A proline lodged within a helix, where prolines are uncommon, marked the binding site on this target, a TetR family transcriptional regulator from Pseudomonadota.

Target sequence: MTIAEPTDSKRKRAPSKRSLATRKRVFDAAEKVFADRGFDGATIRDIATEAGEPVGSVHHHGGGKEALFHRTVARRAAPLSRTRLKALQRLRDDRTLTVETLLSAFIRPFFDLSGEDSSWRDYARLVAFASADDRWQTISQECFDPTAEVFLSEIIKLVPGISRHEAAEGFVFCVSAMLALLTSQGRIGALGGVATTEDRQIQHLIRFCAAGLATRS

The starting design was a 93-residue minibinder: MRRFSEEDEDRAIAALALRIRIIIDLFSDDDGDADYAFSRVLAEVRKLGGRFSKKALRRLRKYVDRLLEEHPEFEEQLDYLRLYLSFFESDRD

All structures and outcomes here were computed, so they are plausible predictions that no measurement has confirmed. The binder's second and fourth helices met the target around that proline, P146, and along a neighbouring stretch from H70 to R92. Each step edited the working design, meaning the best so far, and only improvements were carried forward.

The first step combined E44I and L83M. Binder E44 had no steady contact, while L83 lay against target L85 and K86. Introduced into this binder, the pair was a predicted setback for binding. M83 kept both neighbours and added target R82, so the contacts did not explain the loss.

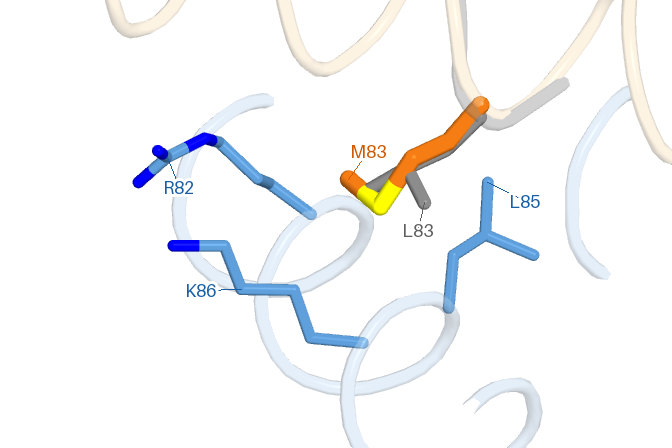
L83M beside target R82, L85 and K86, with the old side chain gray, the new one orange and target residues blue. Each close-up shows one of several predicted models, with close polar atoms joined by dashes; a bond that most other predictions lack is treated as absent in the text.

Next came D25E, D31N and F87M. The aspartates made little or no contact, but F87 nestled among target L85, L88, Q89, R92 and V150. Against the target, this variant was predicted to perform worse than the working design. M87 reached the same residues, though a flexible chain may fill this largely nonpolar patch less well than a ring.

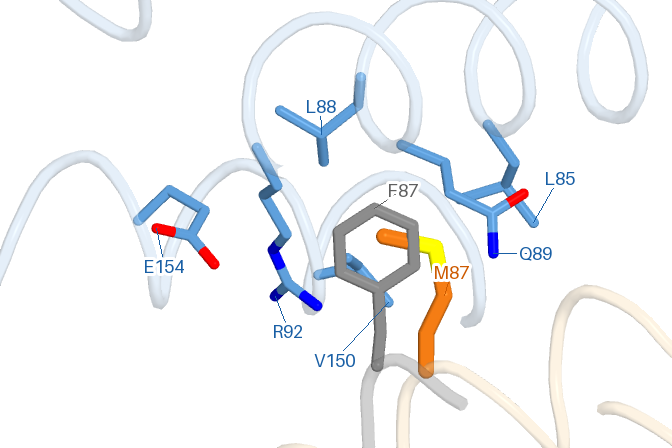
F87M among target L85, L88, Q89, R92, V150 and E154.

D31E and S90Y changed an aspartate that grazed target R23 and a serine hydrogen-bonded to target R92. Predicted binding stayed put. E31 made no steady contact, and Y90 leaned on that same R92, perhaps an even trade of hydrogen bonding for packing.

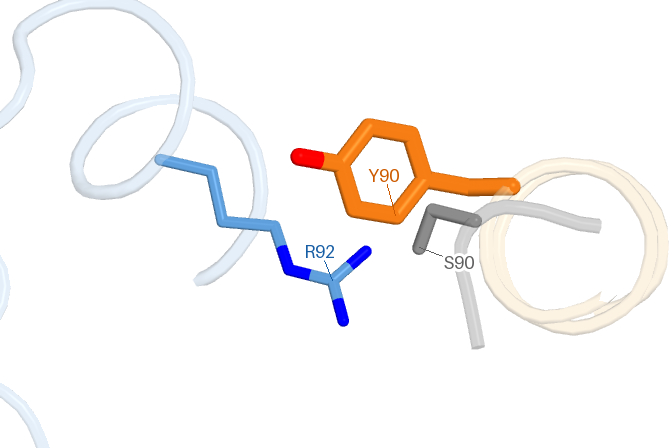
S90Y beside target R92.

L26I and S28E followed. Binder L26 had no regular partner, and S28 only brushed target P15. Put simply, the binder was expected to stick just as before. E28 merely skimmed target R11, suggesting that neither edit engaged enough surface to matter.

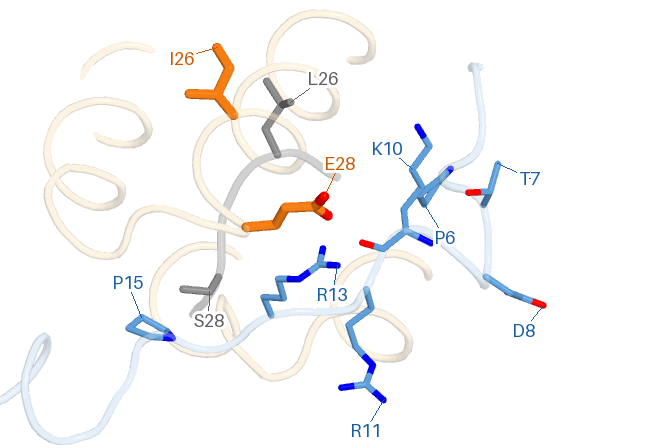
L26I and S28E near target P6, K10, R11 and P15.

The next step joined S39A, R40I and L83Q. Binder S39 grazed target E142, R40 formed a salt bridge with it, and L83 rested on target L85 and K86. Together, the edits set predicted binding back. A39 met target C143, but I40 lost the bridge, and Q83 left target L85 while hydrogen-bonding to the backbone of K86. Losing either the charge pair or the nonpolar contact could have been responsible.

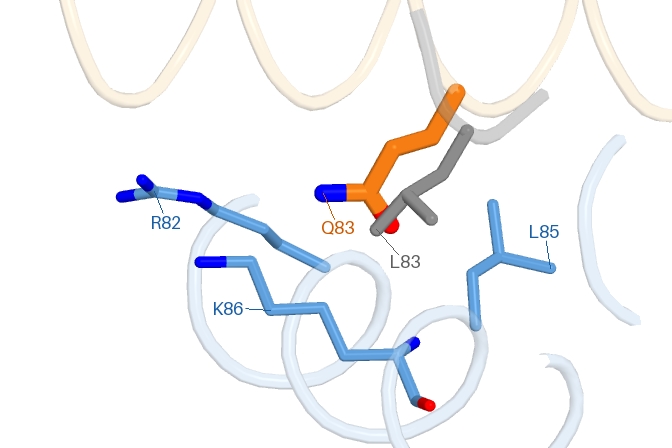
L83Q beside target R82, L85 and K86.

D29A, R46N and E76D came together. Binder D29 had no steady contact, R46 lay across target D145 and P146 and paired with E149, and E76 just reached target R82. This variant performed better in the model and became the working design. The binder shifted: N46 rested on target P146, D76 formed a salt bridge with target R82, and Y36 gained a hydrogen bond to target E142. The shorter acid may have placed its charge better, though no edit was tested alone.

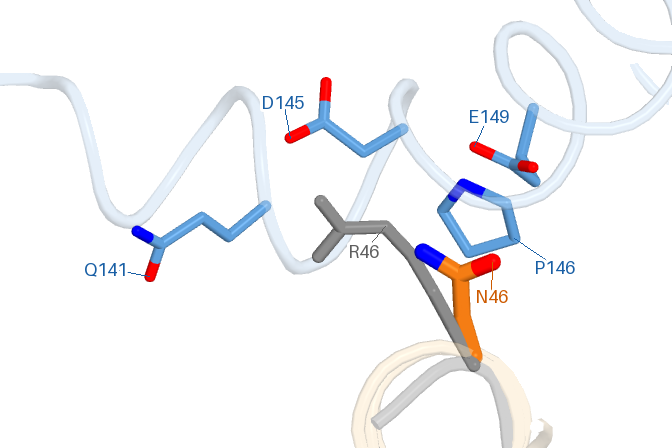
R46N near target Q141, D145, P146 and E149.

D35E and D79S altered one aspartate that sat against target A78 and another that lightly touched target R82 and K86. Predicted binding went down sharply. In a shifted pose, S79 had no steady partner, and E35 met target R75 and bridged to R82. Binder D76 lost its own bridge to that arginine, and Y36 its hydrogen bond. The longer acid may have competed with D76 and unsettled the interface.

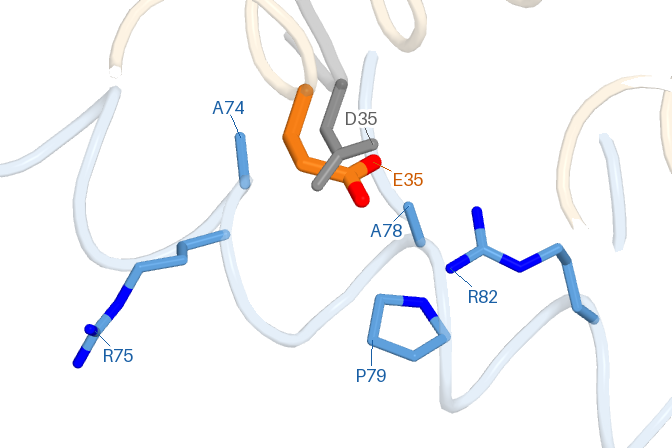
D35E near target A74, R75, A78, P79 and R82.

Then came A12W and Y36V. Binder A12 had no steady contact, whereas Y36 touched target H70 and A74 and hydrogen-bonded to E142. Put simply, the binder was predicted to stick more tightly, and both edits were kept. W12 found no partner, while V36 settled against target H70 and R71. The pose moved, bringing binder D35 onto target A74 and R75 and giving binder S28 a hydrogen bond to target R23. The smaller valine possibly let its helix seat better.

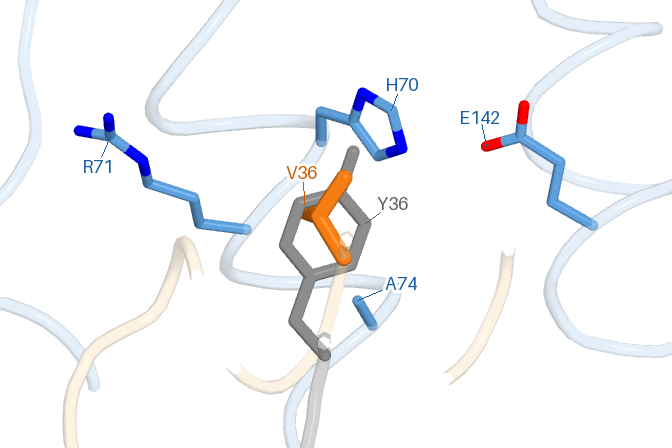
Y36V among target H70, R71, A74 and E142.

D30G and Y84L replaced a loop aspartate paired with target R23 and a tyrosine lying on target P146 and V150. Introduced together, they improved predicted binding and entered the working design. G30 only brushed target R23 and F27, and L84 retained just target P146. Fewer contacts do not explain a gain, although a freer loop or a more compact side chain might.

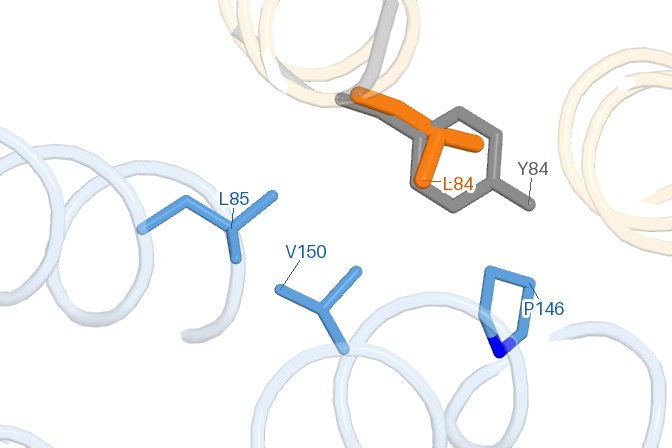
Y84L beside target L85, P146 and V150.

D33A and D76A removed the acids paired with target R71 and R82, respectively. Against the target, the variant was modelled as on par with the working design. Both bridges vanished, with A33 grazing target R71 and A76 resting on target P79. Neither seemed essential by this stage, perhaps because exposed charges also interact well with water.

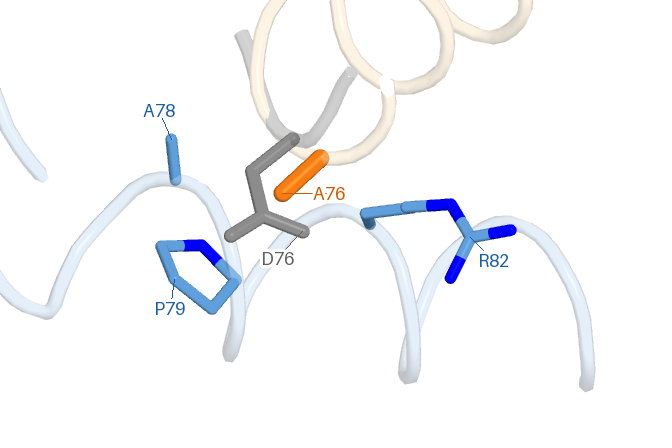
D76A near target A78, P79 and R82.

The following step paired N46L with L83E. Binder N46 touched target P146 and hydrogen-bonded to E149, while L83 covered target R82, L85 and K86. Computed binding fell steeply. L46 spread over target D145, P146 and E149 without the hydrogen bond, and E83 gained a salt bridge to target K86. Placing a charge against target L85, or a greasy side chain against acids, probably cost more than the bridge returned.

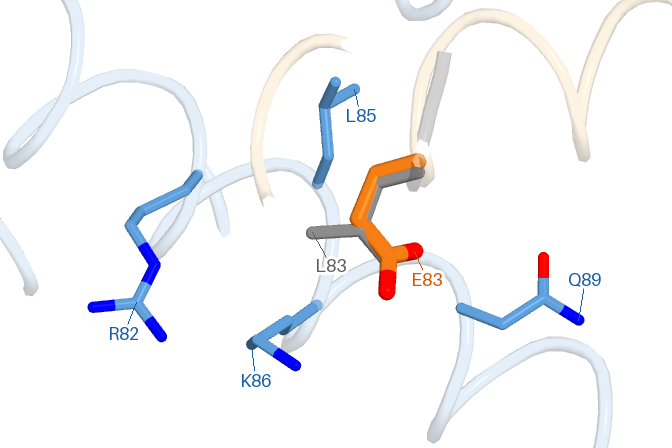
L83E beside target R82, L85, K86 and Q89.

L42F and Y80P came next. Binder L42 skimmed target P146, and Y80 lay among target A78, S81 and L85, hydrogen-bonded to T147. The binder was expected to stick about as tightly as before. P80 touched only target A78 and R82, while F42 reached target S81, L85 and P146. The new ring may have compensated by covering surface the tyrosine had vacated.

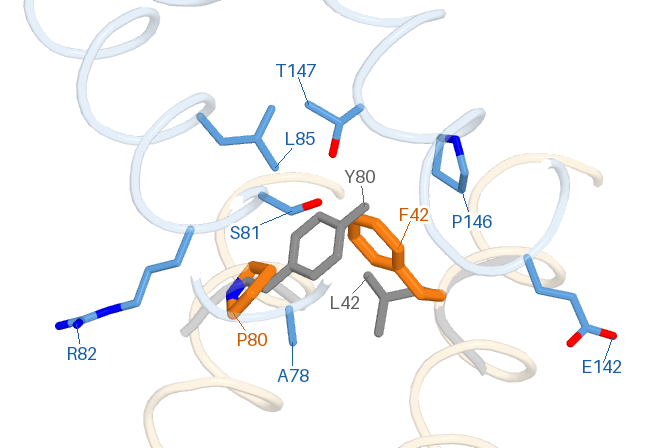
Y80P and L42F among target A78, S81, R82, L85, P146 and T147.

L26W and F87W changed a leucine that grazed target K12 and the phenylalanine in the patch around target L85 and V150. The pair was a neutral change for predicted binding. W26 met target K10, and W87 lay on target V150 and S153, hydrogen-bonding to E154. These new partners may have offset those the ring left behind.

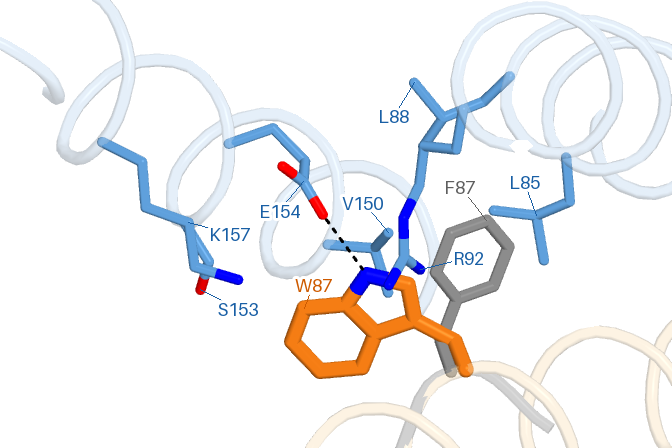
F87W among target L85, L88, R92, V150, S153 and E154.

D25L and L42I edited two lightly engaged residues, the first near target P6 and K12, the second near target P146. The variant was predicted to match the working design. L25 brushed target K12, and I42 pressed on target P146, a gain possibly cancelled by binder S39 leaving target C143.

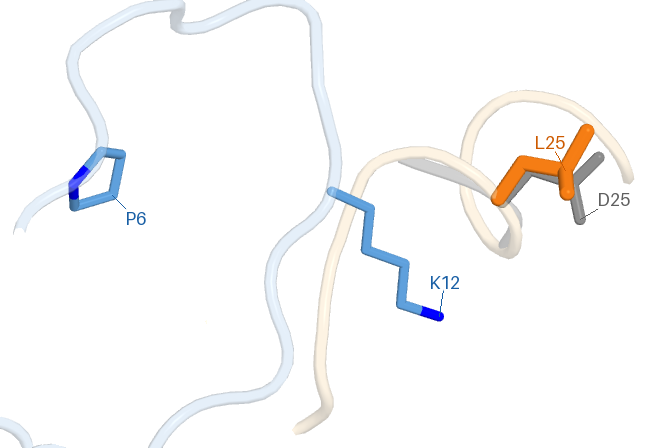
D25L near target P6 and K12.

D10E, A14R and S90E were tried together. Binder D10 touched target M1, A14 grazed it, and S90 hydrogen-bonded to target R92. Predicted binding held level. E10 and R14 had no steady partners, while E90 hydrogen-bonded to target Q89 and bridged to R92. It also approached target D93, whose like charge may have erased the benefit.

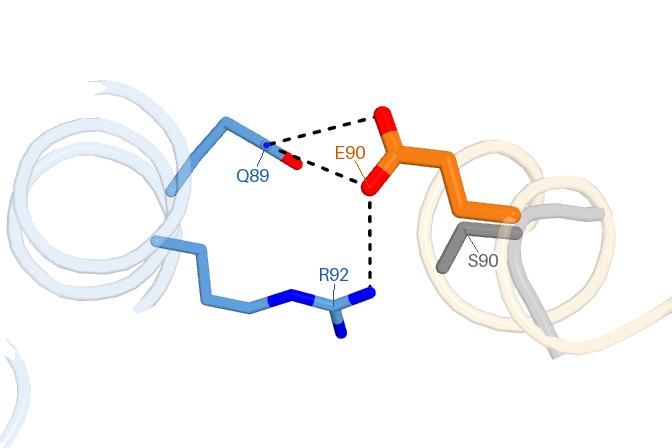
S90E beside target Q89 and R92.

The best design overall carried A12W, D29A, D30G, Y36V, R46N, E76D and Y84L. It was predicted to bind far better than the start, with a confidently modelled interface.

Final sequence: MRRFSEEDEDRWIAALALRIRIIIDLFSAGDGDADVAFSRVLAEVNKLGGRFSKKALRRLRKYVDRLLEEHPEFEDQLDYLRLLLSFFESDRD

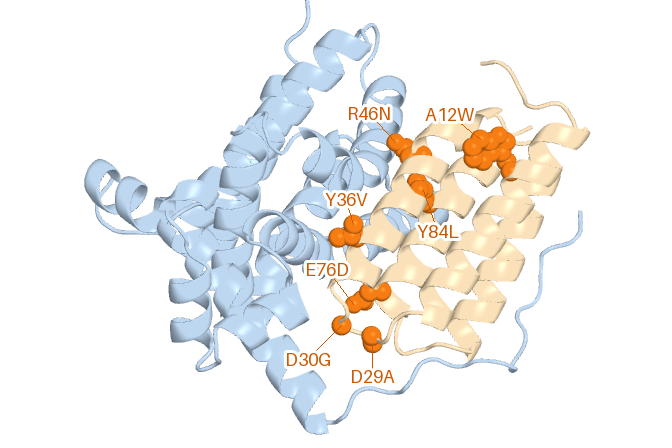
The whole final complex, with the target pale blue, the binder pale orange and side chains that differ from the start as orange spheres.

The predictions favored a nonpolar face on the binder's fourth helix, with leucine at 83 against target L85, leucine at 84 on target P146, and an aromatic ring at 87 reaching target V150. Binder Y80 covered target S81 and L85, and its loss was tolerated when a ring arrived at 42. On the second helix, they favored the compact V36 and polar N46, with R40 retained opposite target E142. In the binder's loop, they favored small, uncharged residues at 29 and 30. Binder acids at 75, 76 and 79 surrounded target R82, although the one at 76 appeared dispensable.

The predictions disfavored variants with methionine at 83 or 87, a polar or charged residue at 83, isoleucine at 40, leucine at 46, or a longer acid at 35 combined with serine at 79. Because every step bundled edits, each of these preferences remains an inference.